Designing a minibinder against a DUF3343 domain-containing protein

The target is a DUF3343 domain-containing protein from a Spirochaetota bacterium, possibly just one domain of it.

Target sequence: MNYYLLLLPSVHDVMKAEKILLNAGVNLNVIATPREISHNCGVVIRFESSNLHKLLALLEELPVEKKVFKKVDDNVYVEVIQE

Its site spans a helical face from Val11 to Leu22, strand residues Val30 to Ala32 and Val43, and loop residues between Arg35 and Gly42. The binder is a helical protein of 94 residues that begins with no reliably predicted position on the target.

Starting binder: HFERFRDRFAGLSEEEIYEIVLNELSIAAYKLFRILERNPDPLDPETLERLIEAFEEFLYWYLEEHEGFLSERAVEQLRENIEGYIEEFEEVLQ

Computed backbone of the complex, before any changes:
């Protein structure tokens, strides 16, 4: 099971993204943002990594900054989207 | 009660405490919005208004319980965040 975390600028953006993703059948959880990730929003969307491209395509209608992180070790996260 | 939270924050910097409180307020706001959106039978407007008001009281109470661990500027920033959450909830009433 490989999961990514989607970091958005605000709780409102998380709620909008969650609605879009759930309506499209993308499984997700909303969890507390890990302290190892610099953030201004205390919640992130956790989703299966296999859904990355589908998620990004669906969220094109939400024009906000998006950062995606993966857990590479206990308490260690790296950003996935840099392109 | 102030002493209920004292041991929880032992050894943490003000910045670490701020991040914990910010995260908990964010989670609380998110959870209420999800309950309201996922309710198959929408609440009547008067009940919804009362729920939002009660939740506003909870968020401010929670912040007040943590004021002793935070600078006045940190508290004011969290109040502004709470105000933003309440504005978003009031949009649900429409």
């Amino acid at each position: 099971m490989n999961y990514y975390l989607l970091l958005l600028p605000s709780v409102h953006d998380v709620m909008k993204a969650e609605k879009i993703l759930l309506n499209a059948g993308v499984n997700l959880n909303v969890i507390a943002t890990p302290r190892e990730i610099s953030h201004n929003c205390g919640v992130v969307i956790r989703f299966e990594s296999s859904n990355l491209h589908k998620l990004l395509a669906l969220l094109e209608e939400l024009p906000v900054e998006k950062k995606v992180f993966k857990k590479v070790d206990d308490n260690v996260y790296v950003e996935v989207i840099q392109e | 009660h102030f002493e209920r939270f004292r041991d929880r924050f032992a050894g943490l910097s003000e910045e670490e405490i701020y991040e914990i409180v910010l995260n908990e307020l964010s989670i609380a706001a998110y959870k209420l919005f999800r309950i309201l959106e996922r309710n198959p039978d929408p609440l009547d407007p008067e009940t919804l208004e009362r729920l939002i008001e009660a939740f506003e009281e909870f968020l401010y109470w929670y912040l007040e319980e943590h004021e002793g661990f935070l600078s006045e500027r940190a508290v004011e920033q969290l109040r502004e965040n709470i105000e933003g959450y309440i504005e978003e909830f009031e949009e649900v009433l429409q």

All the structures and outcomes here are computed, and none is measured. Every mutation is in the binder, and each design is built from the running best and compared with it.

1. How does a design with tyrosine in place of Glu19, histidine in place of Ser26 and histidine in place of Arg34 fare? It is predicted to fare worse. All three mutations lie in helix 2. Neither design can be placed reliably on the target, so contacts offer no explanation, and the starting binder remains the running best.

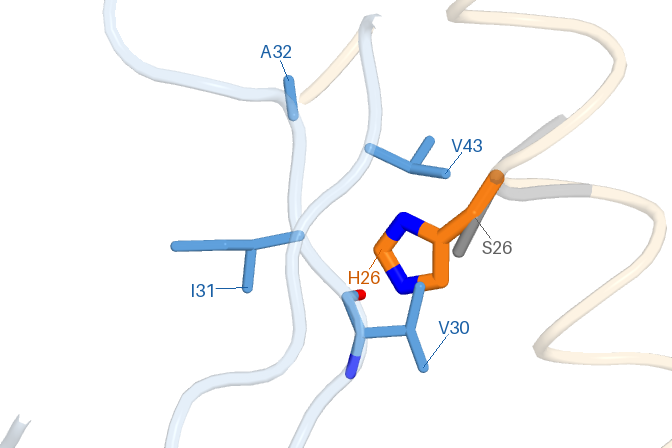
Histidine in place of Ser26 is overlaid near the target's Val30, Ile31, Ala32 and Val43, with the old side chain gray, the new one orange and target residues blue. Only one of the repeated predictions is pictured each time, with dashes for its possible hydrogen bonds; the text counts only contacts that most of the models share.

2. Would leucine in place of Tyr30, in helix 2, beat the running best? Probably not; they are predicted to be about even. The binder still has no dependable placement, so this says little about which side chain suits the position. Tyr30 stays.

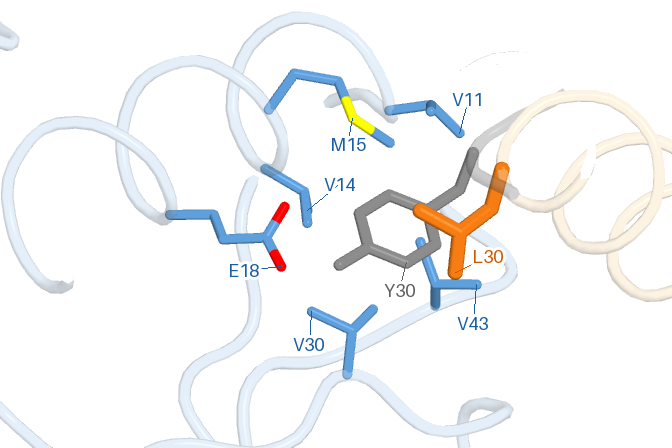
Leucine in place of Tyr30, with the target's Val11, Met15, Glu18 and Val30.

3. Do tyrosine in place of Glu19, glutamine in place of Asn23 and histidine in place of Glu37 bring a gain, a loss or no change? A predicted gain. Helix 2 now has a defined position: Tyr19 rests against the target's His39, Gln23 hydrogen-bonds to the backbone of its Thr33, and His37 grazes its Met15. Glutamine's extra length may help it reach that backbone, but no mutation can be credited alone. All three are carried forward.

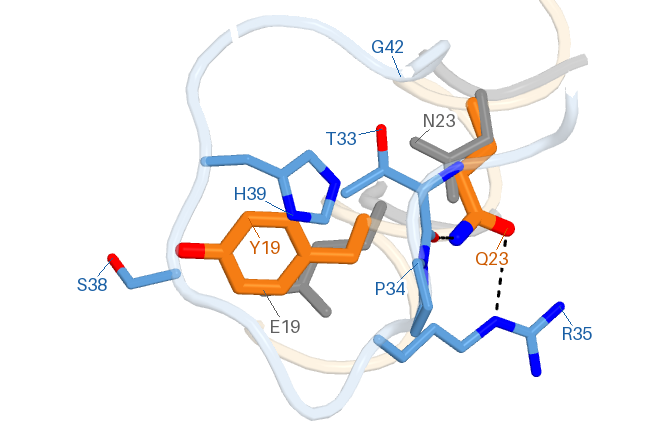
Glutamine in place of Asn23 and tyrosine in place of Glu19, with the target's Thr33, Arg35, His39 and Gly42.

4. What happens with alanine in place of Asp7, alanine in place of Ile27 and methionine in place of Phe33? Predicted binding deteriorates. Position 7, in helix 1, makes no lasting contact either way. In helix 2, Ala27 only skims the target's Val43, which isoleucine covered, and Met33 keeps the target's Met15 but loses its Val11. Thinner hydrophobic packing is a plausible cause, and the mutations are dropped.

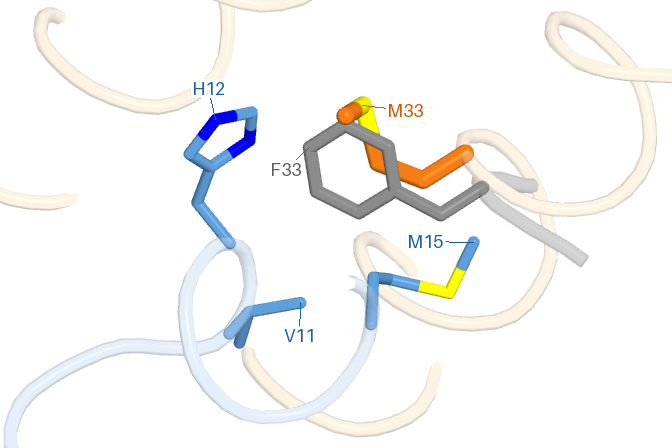
Methionine in place of Phe33, with the target's Val11, His12 and Met15.

5. How does a design with leucine in place of Tyr30 and glutamine in place of Glu88 fare? It is predicted to fare better. Tyr30 lay against the target's Met15, Glu18 and Val30, hydrogen-bonding to Glu18. Leucine trades Glu18 for Val11, giving it nonpolar partners that suit its chemistry. Gln88, in helix 4, still touches the target's His12 but loses glutamate's hydrogen bond.

Elsewhere, the binder's Arg34 forms a salt bridge with the target's Glu18, Tyr19 reaches the target's Arg35, and His37 hydrogen-bonds to the target's His12. The credit cannot be divided, and both mutations are kept.

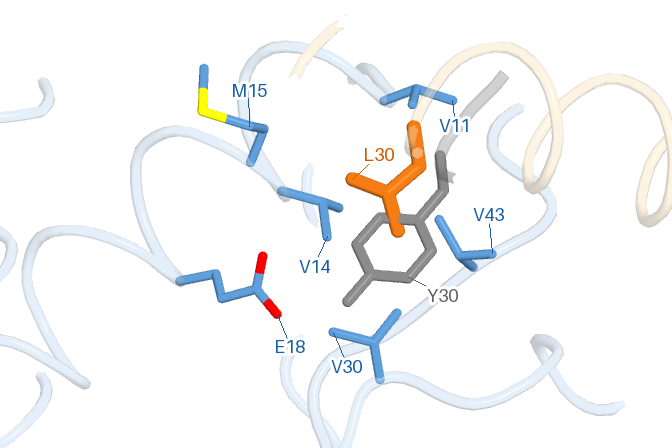
Leucine in place of Tyr30, beside the target's Val11, Met15, Glu18 and Val30.

6. Would methionine in place of Phe33, on its own, beat the running best? Probably not; it is predicted to fall far short. The ring covered the target's Val11, His12 and Met15, and methionine lets go of Val11. The binder's His37 also loses its hydrogen bond to the target's His12, although Gln23 regains one to the target's Thr33 backbone. Incomplete coverage of this patch may be the cost, so Phe33 stays.

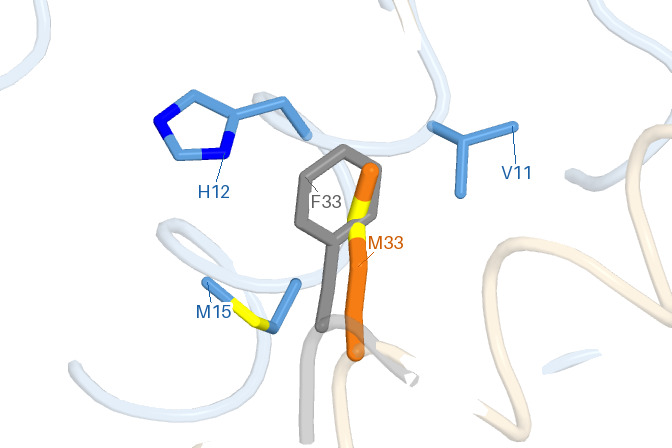
Methionine in place of Phe33, beside the target's Val11, His12 and Met15.

7. Do proline in place of Ala29, isoleucine in place of Phe33 and serine in place of Asn81 bring a gain, a loss or no change? A large predicted loss. The binder can no longer be placed reliably. Ala29 had only brushed the target's Val11, and Asn81, in helix 4, its Asn40. Proline may disrupt helix 2, since it cannot donate a backbone hydrogen bond, but the ring at 33 disappears too. None is kept.

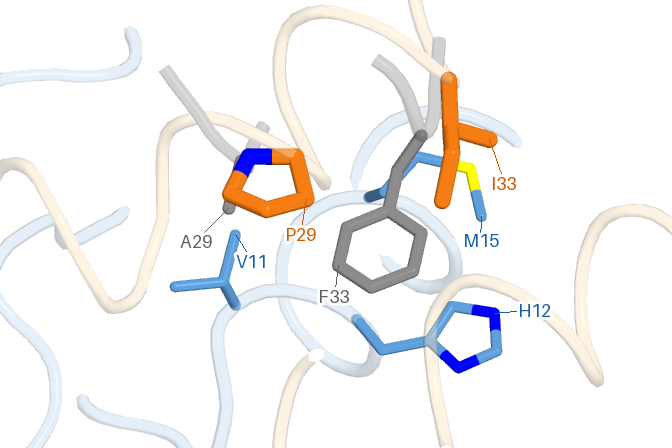
Isoleucine in place of Phe33 and proline in place of Ala29, overlaid near the target's Val11, His12 and Met15.

8. What happens with arginine in place of Ser26, phenylalanine in place of Ala29 and asparagine in place of Phe33? Predicted binding deteriorates sharply, and the placement again becomes uncertain. Ser26 sat against the target's Gly42 and Val43, hydrogen-bonding to the Gly42 backbone. Bulky residues at 26 and 29 may not fit, and polar asparagine is an unlikely substitute for a hydrophobic ring. The causes cannot be separated, and the design is discarded.

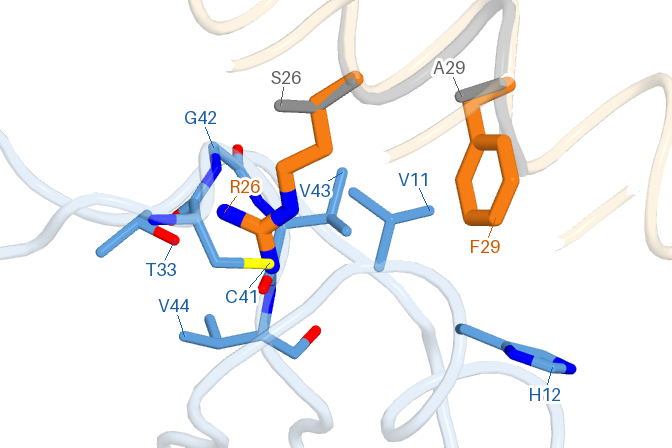
Arginine in place of Ser26 and phenylalanine in place of Ala29, overlaid near the target's Val11, His12, Gly42 and Val43.

9. How does phenylalanine in place of Tyr18 fare? It is predicted to fare about equally. This helix 2 tyrosine only grazed the target's Asn40, and phenylalanine makes no lasting contact. The hydroxyl appears to contribute little, and the running best is unchanged.

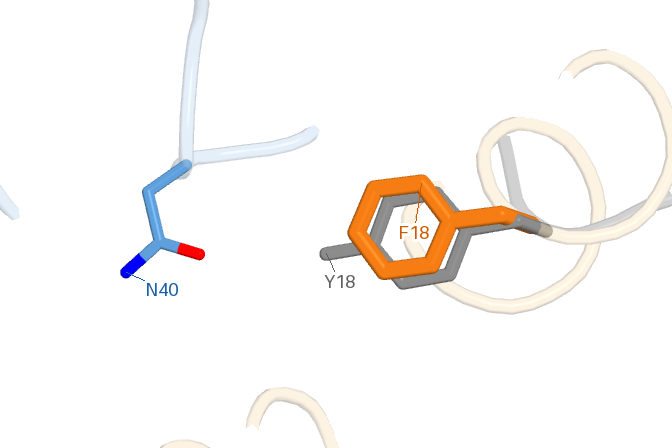
Phenylalanine in place of Tyr18, with the target's Asn40.

10. Would phenylalanine in place of Ile27 beat the running best? Yes, according to the prediction. In the running best, isoleucine only skims the target's Val43, whereas the ring lies against its Ile31, Ala32 and Val43. The larger side chain probably covers nonpolar strand surface that isoleucine could not reach. Phe27 is carried forward.

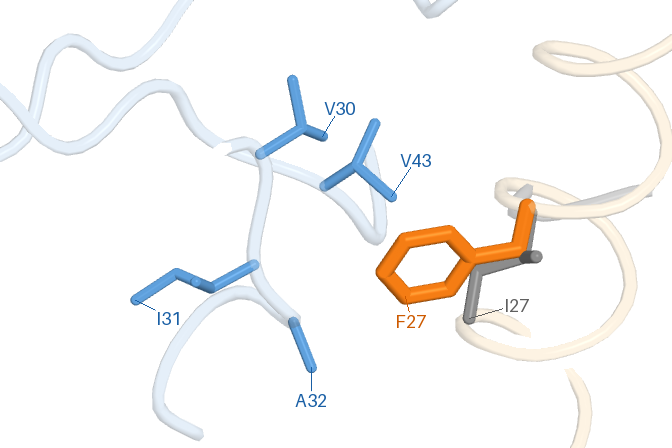
Phenylalanine in place of Ile27, with the target's Val30, Ile31, Ala32 and Val43.

11. Does arginine in place of Gln88 bring a gain, a loss or no change? A predicted gain. Both side chains rest against the target's His12, and elsewhere the binder's Arg38 gains a salt bridge with the target's Glu18. Arginine's flat guanidinium group may suit the histidine ring, though the contacts do not settle the reason. Arg88 is kept.

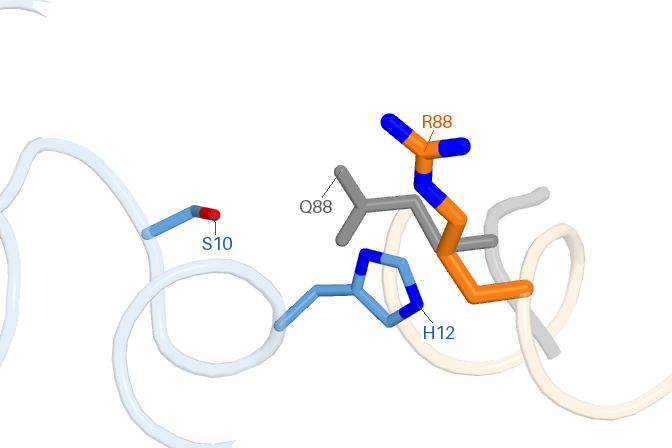
Arginine in place of Gln88, with the target's Ser10 and His12.

12. What happens with histidine in place of Tyr19, methionine in place of Phe33 and leucine in place of Tyr85? Predicted binding deteriorates sharply, leaving no dependable placement. Tyr19 had lain against the target's Arg35 and His39, while Phe33 and helix 4's Tyr85 both met its Val11. Changing these supports together may be too much, but this design cannot single one out. It is set aside.

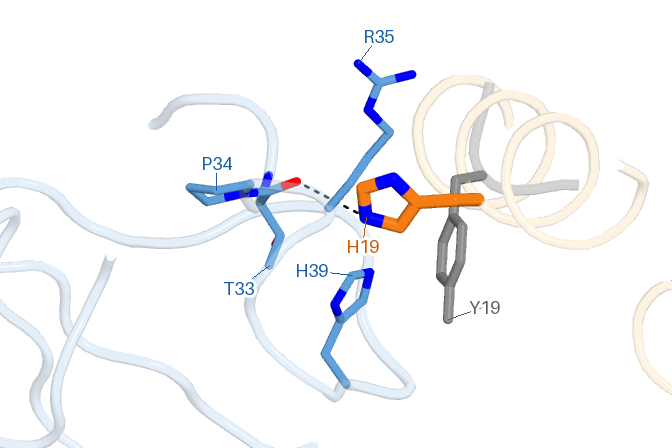
Histidine in place of Tyr19, with the target's Thr33, Pro34, Arg35 and His39.

13. How does a design with valine in place of Ile17, methionine in place of Phe33 and glutamine in place of Arg88 fare? It is predicted to fare worse. Position 17, in helix 2, has no lasting target contact, and Met33 retains the target's Val11, His12 and Met15. Gln88 adds a hydrogen bond to the target's His12, while His37 loses a backbone hydrogen bond with the target's Lys19. Undoing the mutation from design 11 is a plausible cause, and nothing is kept.

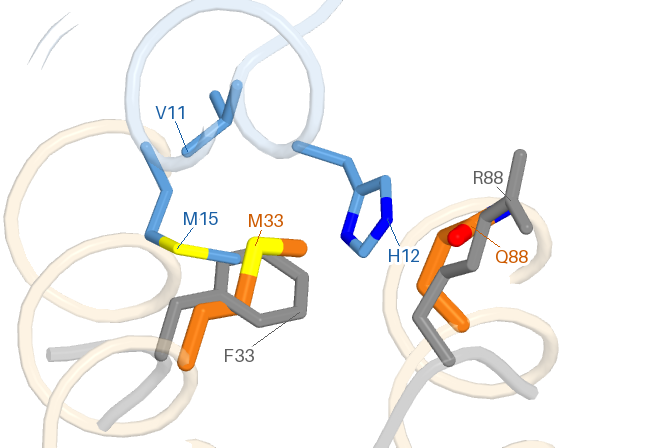
Methionine in place of Phe33 and glutamine in place of Arg88, with the target's Val11, His12 and Met15.

14. Would methionine in place of Phe33, alone, beat the present running best? Probably not; they are predicted to be about even. Unlike in design 6, methionine holds the target's Val11 along with His12 and Met15, suggesting that coverage matters more than aromaticity. The binder's Arg38 loses its salt bridge to the target's Glu18 at little apparent cost. Phe33 stays.

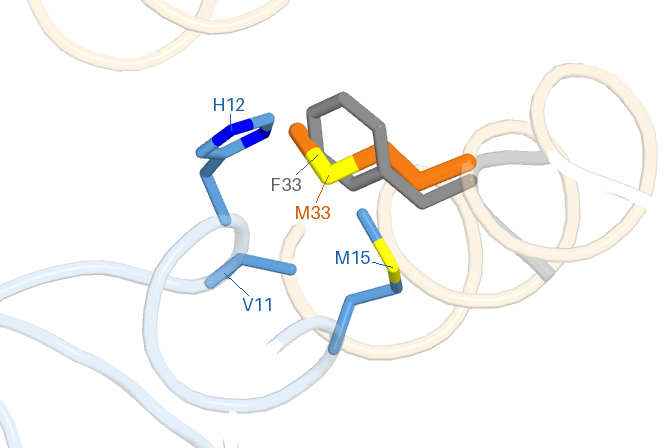
Methionine in place of Phe33, near the target's Val11, His12 and Met15.

15. Does histidine in place of Tyr19 bring a gain, a loss or no change? Essentially no predicted change. Histidine gives up the target's His39 but stays against its Arg35 and hydrogen-bonds to the backbone of its Thr33 and Arg35. The binder's Leu22 gains the target's Cys41, Gln23 bonds to the target's Thr33 backbone, and Arg38 loses its salt bridge. These exchanges seem to balance, and Tyr19 stays. With design 14, this points to Leu85, or the combination, as the trouble in design 12.

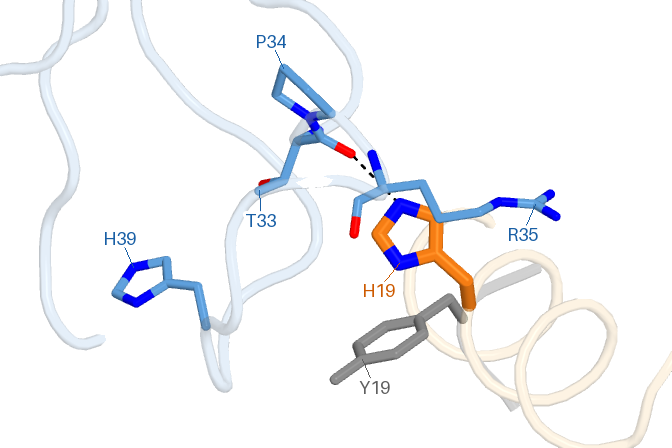
Histidine in place of Tyr19, beside the target's Thr33, Pro34, Arg35 and His39.

16. What happens with glutamine in place of Asn81? Predicted binding stays about level. Either amide only brushes the target's Asn40, and the binder's Leu22 loses its contact with that residue. Position 81 seems peripheral, and asparagine stays.

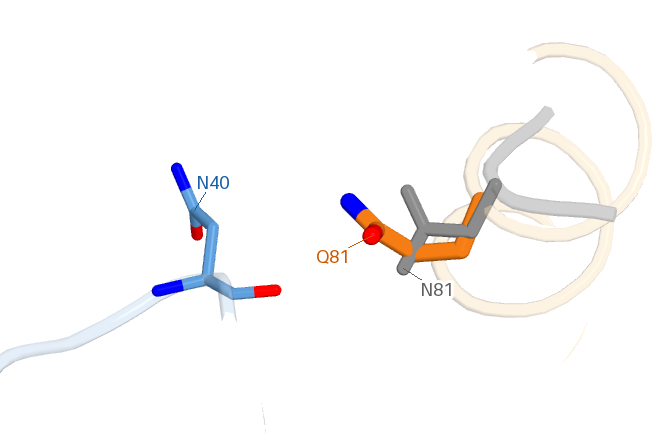
Glutamine in place of Asn81, with the target's Asn40.

17. How does isoleucine in place of Glu16 fare? It is predicted to fare far worse. This helix 2 glutamate lay against the target's Arg35 and formed a salt bridge with it, whereas uncharged isoleucine hardly reaches it. Arg38's salt bridge goes too, but designs 14 and 15 tolerated that, so the lost pairing with Arg35 is the likelier cause. Glu16 stays.

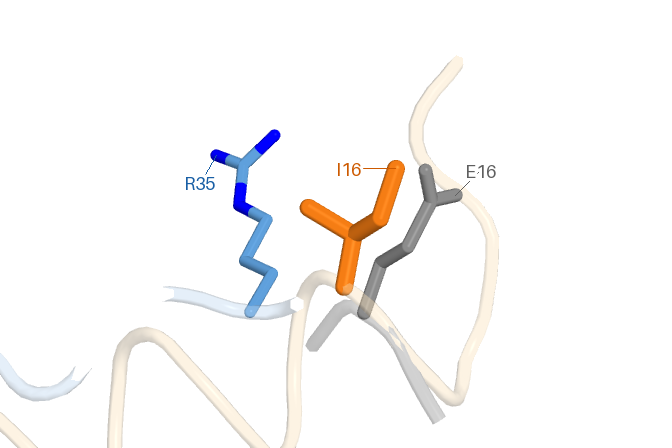
Isoleucine in place of Glu16, with the target's Arg35.

18. Would arginine in place of Leu30 beat the running best? Probably not; it is predicted to fall far short, with no reliable placement. Leucine sat among the target's Val11, Met15 and Val30. Burying a long, charged side chain there is probably costly, even with the target's Glu18 nearby. Leu30 stays.

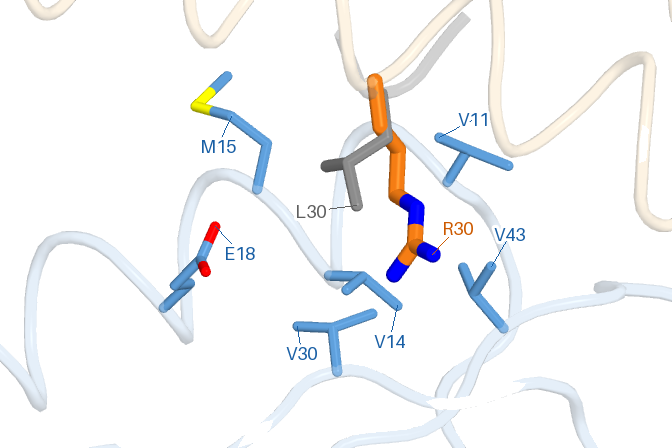
Arginine in place of Leu30, overlaid near the target's Val11, Met15, Glu18 and Val30.

19. Do methionine in place of Phe33, aspartate in place of His37 and arginine in place of Glu56 bring a gain, a loss or no change? A large predicted loss. Met33 keeps the ring's partners, and position 56, in helix 3, makes no lasting target contact. Asp37 still touches the target's Met15 and trades a backbone hydrogen bond with its Lys19 for a salt bridge, while Tyr19 loses the target's His39. These contacts do not explain so large a drop. Met33 alone was tolerated, so Asp37, Arg56 or the combination is suspect, and none is kept.

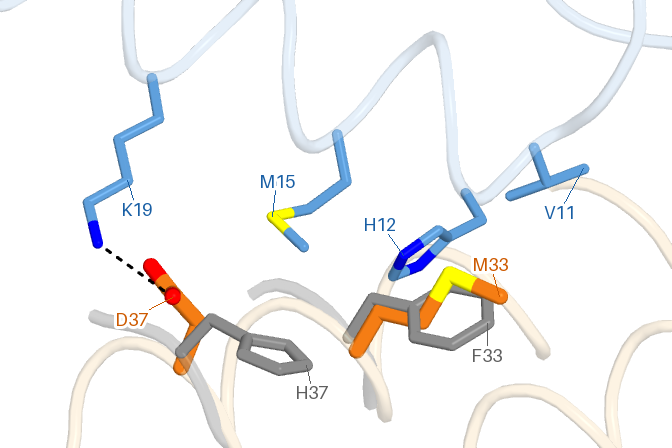
Methionine in place of Phe33 and aspartate in place of His37, with the target's Val11, His12, Met15 and Lys19.

The best overall is design 11, which carries Tyr19, Gln23, Phe27, Leu30, His37 and Arg88. It is predicted to bind far better than the starting binder, with a confidently modelled interface.

Final binder: HFERFRDRFAGLSEEEIYYIVLQELSFAALKLFRILHRNPDPLDPETLERLIEAFEEFLYWYLEEHEGFLSERAVEQLRENIEGYIERFEEVLQ

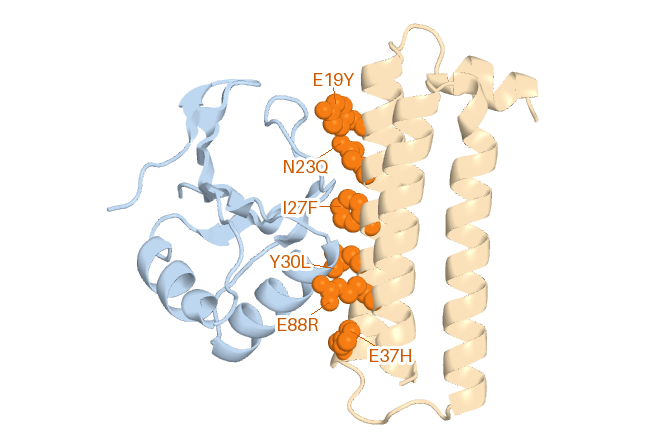
The whole final complex, with the target pale blue, the binder pale orange and side chains that differ from the start as orange spheres.

For this target, the predictions favor an interface carried by helix 2 around a hydrophobic center. That means a large ring at binder position 27 for the target's Ile31, Ala32 and Val43, and leucine at 30 for its Val11, Met15 and Val30. Position 33 needs to cover the target's Val11, His12 and Met15, which phenylalanine does more consistently than methionine. Small Ser26 fits against the target's Gly42 backbone, with Leu22 and Gln23 alongside.

Around that center, the predictions favor glutamate at 16 and tyrosine or histidine at 19, both facing the target's Arg35. At the other end, the binder's Arg34 and Arg38 pair with the target's Glu18, though the Arg38 bridge seems dispensable, and His37 meets the target's Met15 and Lys19. From helix 4, Tyr85 rests against the target's Val11, and arginine is preferred to glutamine at 88 beside its His12.

The clearest things to avoid are arginine at 30 and loss of the acid at 16. Bulk at 26, proline or bulk at 29, alanine at 27, leucine at 85 and aspartate at 37 also appear in designs predicted to be poorer, but only alongside other mutations, so those warnings are less certain.